Client: A phenylalanine sits on one of this target's loops, close to a run of helices. What am I looking at?

Consultant: An HTH luxR-type domain-containing protein from Epilithonimonas, paired with a nanobody. Every structure and outcome here is computed, and none is measured.

Client: These are the sequences, each numbered sequentially rather than by an antibody scheme.

Target: MIFVLKKIRYTEFKINEVMQDVVLSQDVLSVDSYEEIISLARDNSSEFLFRFKEYYPSFIDKLLEIEPKLKTSELTFCAYLKLNFSTKDIATYTFVTPKAVQNRKNRIRKKLSIDSNIDIYVWFNNIK

Starting nanobody: QVQLVESGGGLVQTGGSLRLSCAASGRTFSDYGMGWFRQAPGKEREFVSSIDDDGIDTFYANSVKGRFTISRDNAKNTVYLQMNSLKAEDTAVYYCAALGPFGAAPRPDSRVWYWGQGTQVTVSS

Predicted starting complex, target first:
Amino acid sequence: MIFVLKKIRYTEFKINEVMQDVVLSQDVLSVDSYEEIISLARDNSSEFLFRFKEYYPSFIDKLLEIEPKLKTSELTFCAYLKLNFSTKDIATYTFVTPKAVQNRKNRIRKKLSIDSNIDIYVWFNNIK
Amino acid sequence: QVQLVESGGGLVQTGGSLRLSCAASGRTFSDYGMGWFRQAPGKEREFVSSIDDDGIDTFYANSVKGRFTISRDNAKNTVYLQMNSLKAEDTAVYYCAALGPFGAAPRPDSRVWYWGQGTQVTVSS
Repeated sequence: MIFVLKKIRYTEFKINEVMQDVVLSQDVLSVDSYEEIISLARDNSSEFLFRFKEYYPSFIDKLLEIEPKLKTSELTFCAYLKLNFSTKDIATYTFVTPKAVQNRKNRIRKKLSIDSNIDIYVWFNNIK
Repeated sequence: QVQLVESGGGLVQTGGSLRLSCAASGRTFSDYGMGWFRQAPGKEREFVSSIDDDGIDTFYANSVKGRFTISRDNAKNTVYLQMNSLKAEDTAVYYCAALGPFGAAPRPDSRVWYWGQGTQVTVSS
């Protein structure tokens, strides 16, 4: 489980849930910050990646450990995948064709050496 | 913040050619797609052509397909529009546009990141 709820009182928020299994190096967001990031992604905002890096620094750091030469547009694309946007959603929100999104998925898969047998969204969710 | 400056407009005869240039600054140019729009007097601004951040995917309005070619030189932070076989209907102010991180697909004006100031193209008979 990965979340931070800034509006909650931690002493009163006694979840029986698993909050800290991978707390170290794990990005933690409030509901408000998550909603902001989703809104920026949906709006094709020029500020999206800057805010994403502020909220997901561990994810960005791990990507750059794997491939230090990822350029900003490639990091932006990875951010959409990390946020679990579908091919159709990415195409709609960023004004590309679904085919172009699939081609970008194929290229990023090659650049990051993602095994063709692994679901790309599962791979990005396992970067913690 | 991106600043876009168009050049290369002018007066040309029907059947002639022009090459428009647009110099970009402010953000790393290779990180976003670019486009050209145009606005004739009394008309709404319309999509002309676009090219993605890597120069792989291009799009053209039907009215310019086969006559116009978009290209980019990321080392020079410049996008180009080569306009051939020009027609009177091509007369307009041409605007350079920064579109977004991947996207080159046609889009409404409200979904453009940044606009240039425009350069006039006039095609006379």

Consultant: That phenylalanine is target F95, contacted by the nanobody's CDR3 loop. CDR3 also places F102 among the target's helices, while aspartates in CDR2 pair with target K71 and R104.

Client: Does R27V+D31G+G100D+Y114N weaken the interaction?

Consultant: Yes, it is predicted to weaken it greatly. In CDR1, R27 originally hydrogen-bonds to the backbone of target S46, and D31 to target T72. CDR3's G100 and Y114 only graze the target. The variant has no reliable modelled placement, and no single mutation can be blamed. The starting design stays.

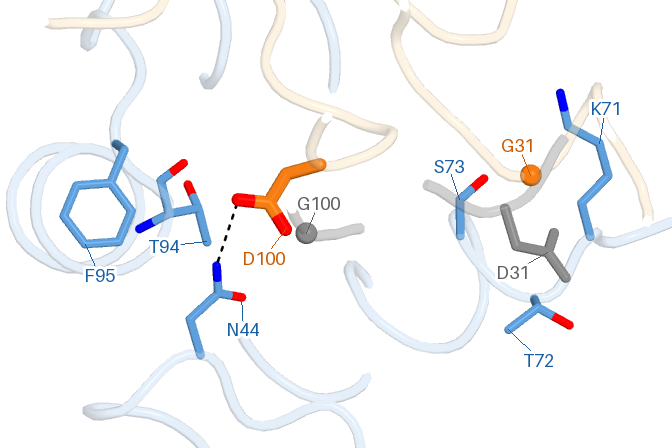
D31G and G100D near target N44, T72 and F95, with old side chains gray, new ones orange and target residues blue. In every panel, a dashed line is a polar contact in that particular model; the text counts only contacts that most of the models share.

Client: How should A105G rank against the running best?

Consultant: About level in the predictions, so it is not kept. This CDR3 position loses its packing against target V96 but retains the backbone hydrogen bond to target F95. The methyl group seems dispensable.

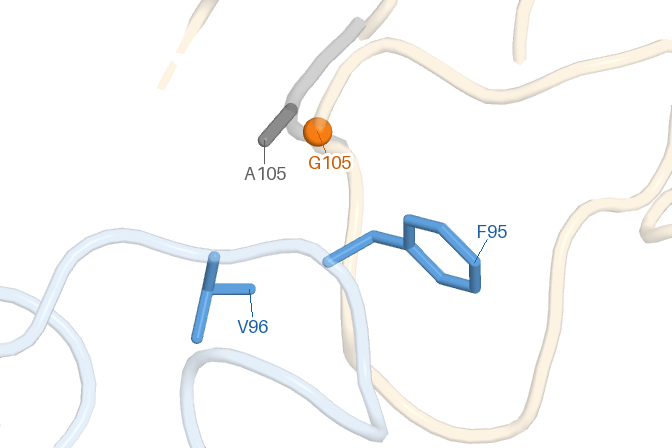
A105G beside target F95 and V96.

Client: Is S30D+F102L+A104K+R107P worth synthesizing for tighter binding?

Consultant: No, it is predicted to bind far worse. Binder F102 originally nestles against target T76, F77, Y80, T94 and R104, and binder R107 lies on target F95. Binder S30 and A104 make only glancing contact. Losing the aromatic ring is a plausible cause, but four changes and no trustworthy pose leave that open.

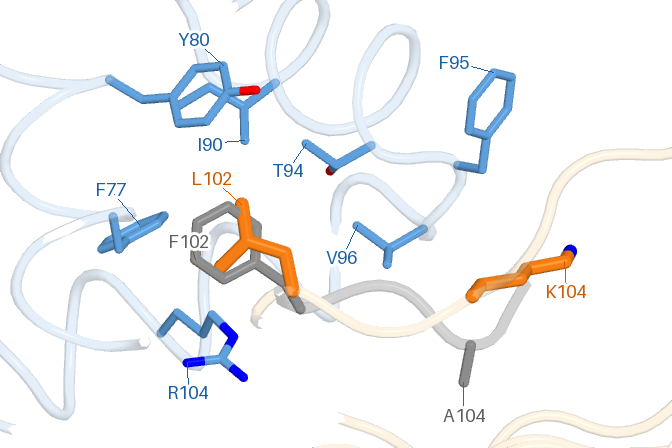
F102L and A104K with target F77, Y80, F95 and R104.

Client: Is D57N harmful or helpful?

Consultant: Harmful, the predictions say. This CDR2 aspartate brushes target A100, whereas asparagine makes no lasting contact. Binder R111 gains a salt bridge to target D43, evidently without compensating. Since the mutation keeps size and removes charge, I infer that negative charge suits this basic part of the target.

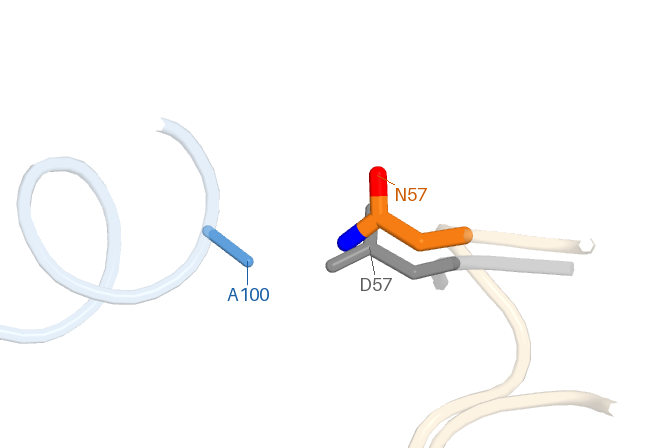
D57N near target A100.

Client: Does R107Y make the binder stickier?

Consultant: Yes, it is predicted to be stickier, and it becomes the running best. The tyrosine in CDR3 keeps arginine's packing against target F95 and adds a hydrogen bond to target N44. Binder P108 now also rests on F95. A ring with a polar tip may serve both the hydrophobic face and the neighbouring amide.

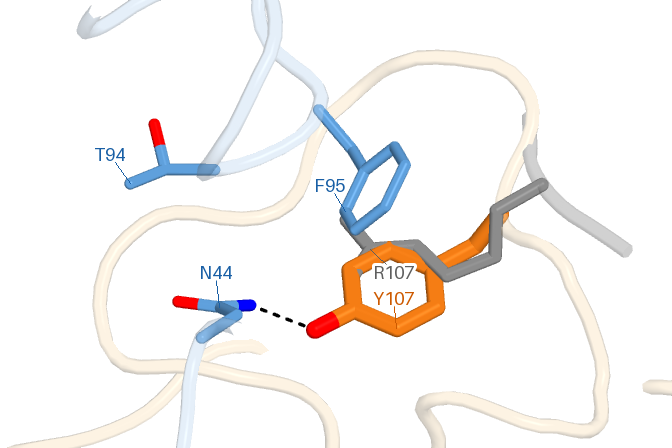
R107Y with target N44, T94 and F95.

Client: Does adding A105T weaken the interaction?

Consultant: Yes, the predicted interaction weakens. Threonine keeps alanine's contacts, adds a hydrogen bond to the backbone of target F95, and packs against F95 and T97 too. Those gains don't explain the loss, though a branched side chain might strain the loop.

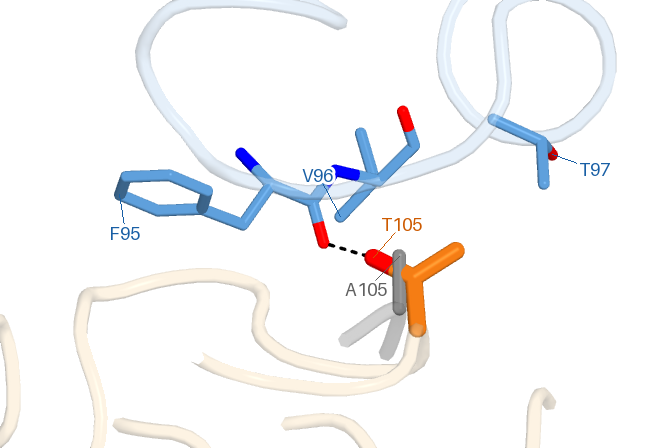
A105T beside target F95, V96 and T97.

Client: Where does T58K+A105G+S110G+R111K rank?

Consultant: Above the running best in the predictions, so all four mutations carry forward. Binder positions 58 and 110 have no stable contact before or after. G105 gives up the backbone bond and only skims the target loop, while K111 stays on target F95 but loses arginine's salt bridge to target D43.

Elsewhere, binder D52 gains a salt bridge to target R107, binder D57 packs against target A100, and binder D31 bonds to the backbone of target S73. The nanobody may settle differently, but no mutation can take individual credit.

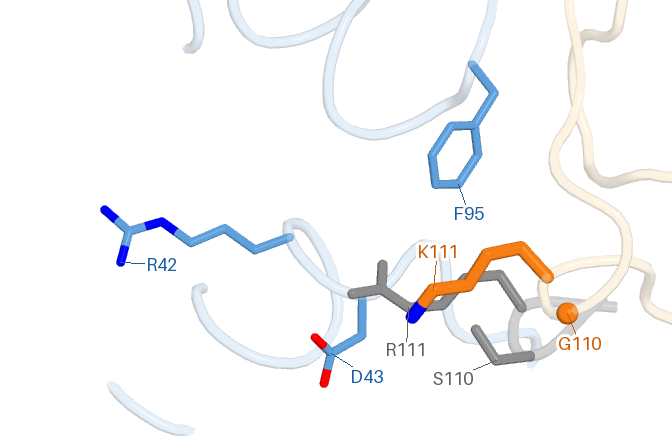
R111K and S110G with target R42, D43 and F95.

Client: Is W113Y worth synthesizing?

Consultant: No, it is expected to bind worse. Like tryptophan, tyrosine at this CDR3 position bonds to the backbone of target N44 and packs against target S46. However, binder D31 loses its bond to target S73, and binder D57 its packing against target N103. Perhaps the larger ring positions the whole nanobody better.

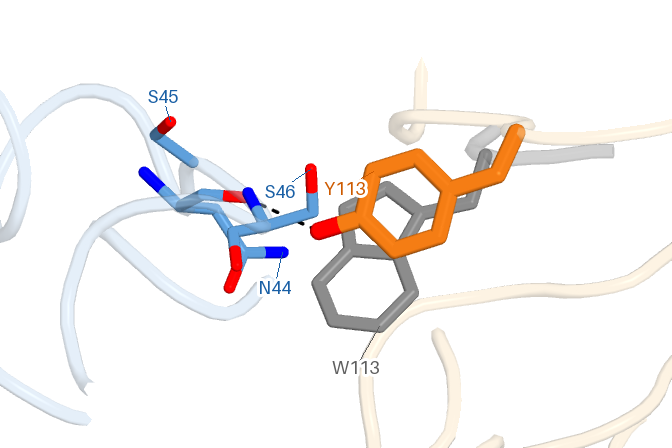
W113Y beside target N44, S45 and S46.

Client: Does F102V help or harm?

Consultant: It does great harm to predicted binding. Valine still touches target T76, F77 and T94 but no longer reaches Y80 or R104. CDR1 also loses backbone hydrogen bonds to target K71, T72 and S73, despite new contacts elsewhere with target F95 and V96. Valine is probably too short to fill the pocket.

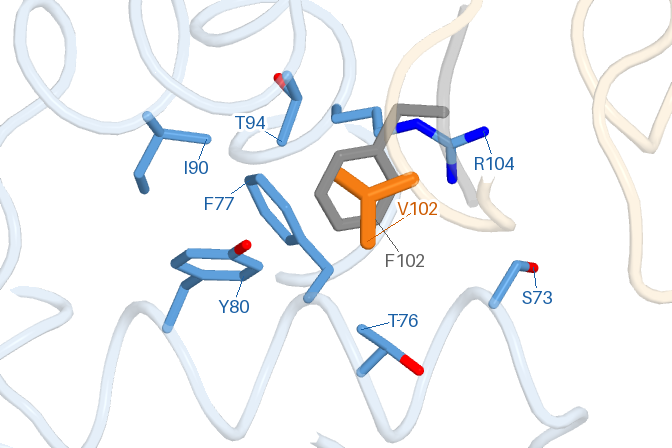
F102V among target T76, F77, Y80, T94 and R104.

Client: Is the binder stickier with D109P?

Consultant: Yes, stickier by prediction, and this is the new running best. Neither residue at this CDR3 position makes steady contact with the target. Binder W113 gains packing against target S45, while binder D31 loses its bond to target S73. The benefit is presumably indirect: proline may stiffen the loop, or removing the charge may help.

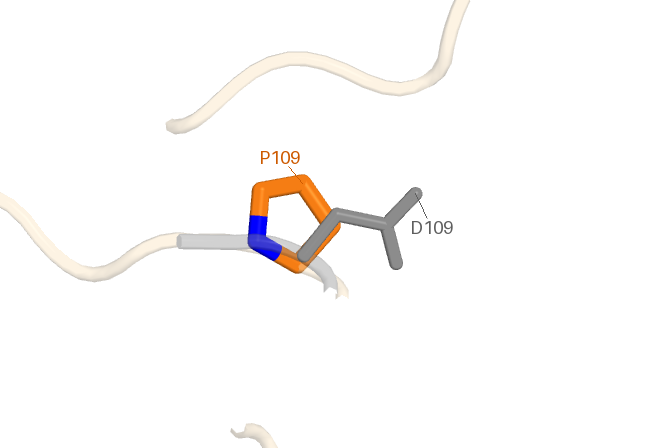
D109P, with no target residue close enough to be drawn.

Client: Does F102Y weaken the interaction?

Consultant: Yes, severely, according to the predictions. Tyrosine gains a hydrogen bond to the backbone of target F77 but loses packing against target T76 and Y80. The backbone bond between binder A104 and target T97 also goes. With valine faring badly too, the pocket seems to want phenylalanine's size without an added hydroxyl.

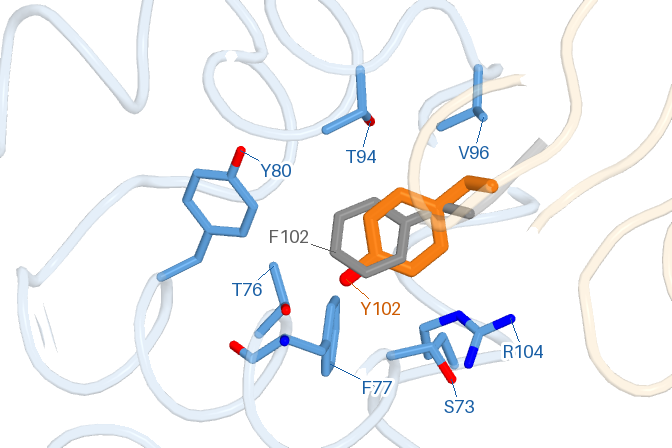
F102Y among target T76, F77, Y80, T94 and R104.

Client: How does P108D rank?

Consultant: Far below the running best in predicted binding. Proline lies against target F95, whereas aspartate scarcely reaches it. Binder Y107 gains a bond to the backbone of target T94, but binder D54 loses its salt bridge to target R107, and binder A104 its bond to target T97. A charged group probably covers the ring poorly, and the loop may miss proline's rigidity.

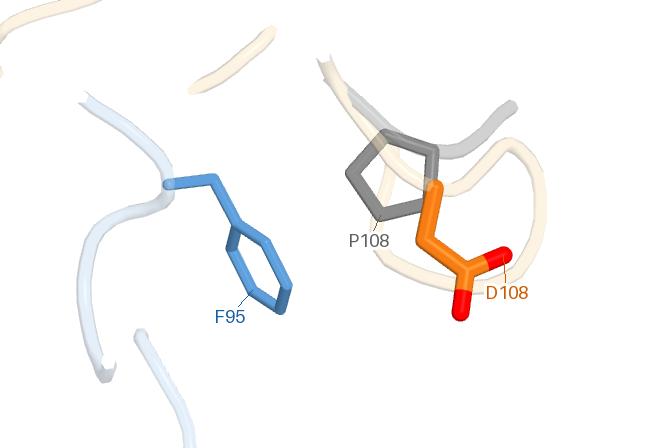
P108D beside target F95.

Client: Should I synthesize K111I for tighter binding?

Consultant: No, its predicted binding is far worse. Both side chains pack against target F95, so that contact doesn't explain it. Despite new hydrogen bonds from binder R27 and Y107, CDR2 loses contacts with target A100, N103 and R107. This position may need a long, positive side chain, as both arginine and lysine provide.

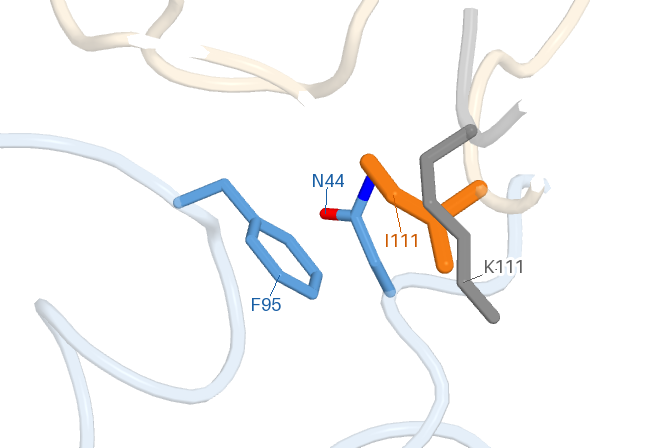
K111I with target N44 and F95.

Client: Is G105S harmful or helpful?

Consultant: Very harmful, as modelled. Glycine skims target F95, V96 and T97, while serine skims only F95, and binder D57 loses its hold on target A100 and N103. Together with the threonine result, this suggests the loop tolerates little beyond glycine or alanine here.

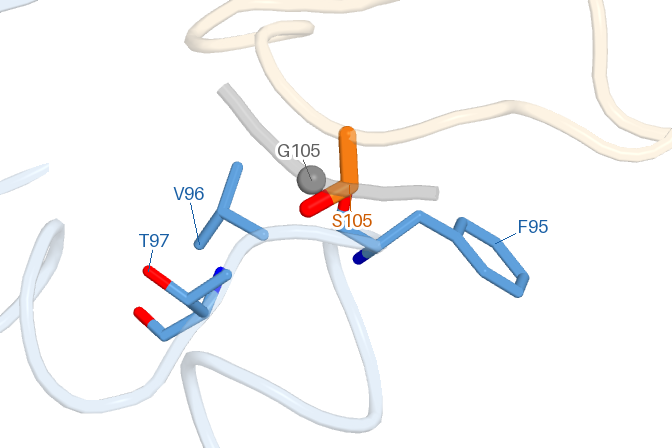
G105S beside target F95, V96 and T97.

Client: Does S30G make it stickier?

Consultant: No, it is predicted to be about equally sticky, so serine stays. This CDR1 position bonds to target K71 through its backbone, which glycine does just as well.

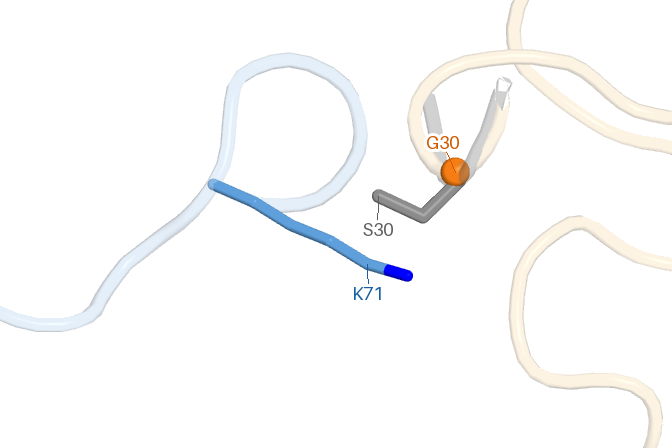
S30G beside target K71.

Client: Does P101T weaken the interaction?

Consultant: No, the predicted interaction is essentially unaffected, and proline stays. Threonine in CDR3 keeps the packing against target T76, and both it and binder F102 gain contact with target S73. Binder S30 loses its bond to target K71, so the changes may cancel.

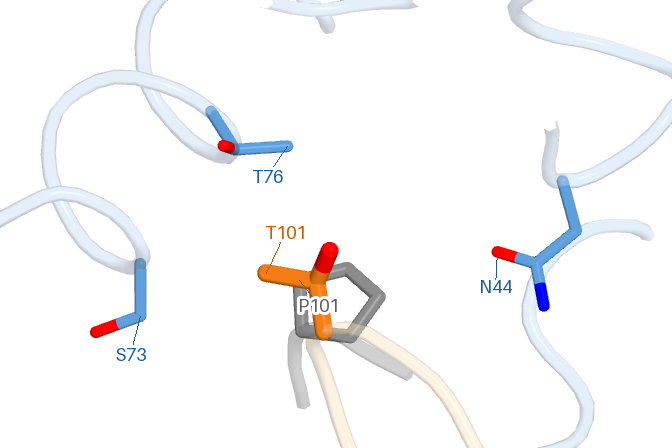
P101T with target N44, S73 and T76.

Client: Which design comes out best overall?

Consultant: The one carrying T58K+A105G+R107Y+D109P+S110G+R111K. It is predicted to bind far better than the start, with a confidently modelled interface.

Final nanobody: QVQLVESGGGLVQTGGSLRLSCAASGRTFSDYGMGWFRQAPGKEREFVSSIDDDGIDKFYANSVKGRFTISRDNAKNTVYLQMNSLKAEDTAVYYCAALGPFGAGPYPPGKVWYWGQGTQVTVSS

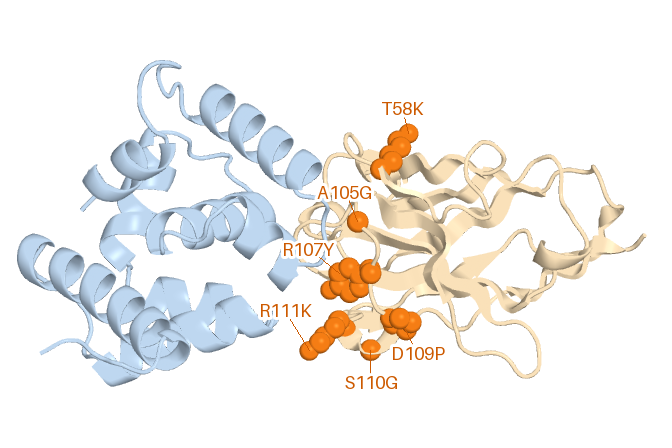
The whole final complex, with the target pale blue, the binder pale orange and side chains that differ from the start as orange spheres.

Client: So what does this target want from a binder?

Consultant: The predictions favor phenylalanine at binder position 102, filling the pocket formed by target T76, F77, Y80, T94 and R104. Around target F95 they favor binder Y107, P108 and K111, with Y107 and the large ring of binder W113 also bonding to target N44. They favor an acidic CDR2, where D52, D53, D54 and D57 meet target K71, R104 and R107. Behind these contacts, they favor a tiny residue at binder position 105 and proline at 109, while positions 30 and 101 tolerate the changes tried.

On the binder, they argue against shrinking F102 or adding a hydroxyl to it, shrinking W113, and neutralizing D57. They also disfavor serine or threonine at 105, aspartate at 108 and isoleucine at 111, even where such a change adds a hydrogen bond.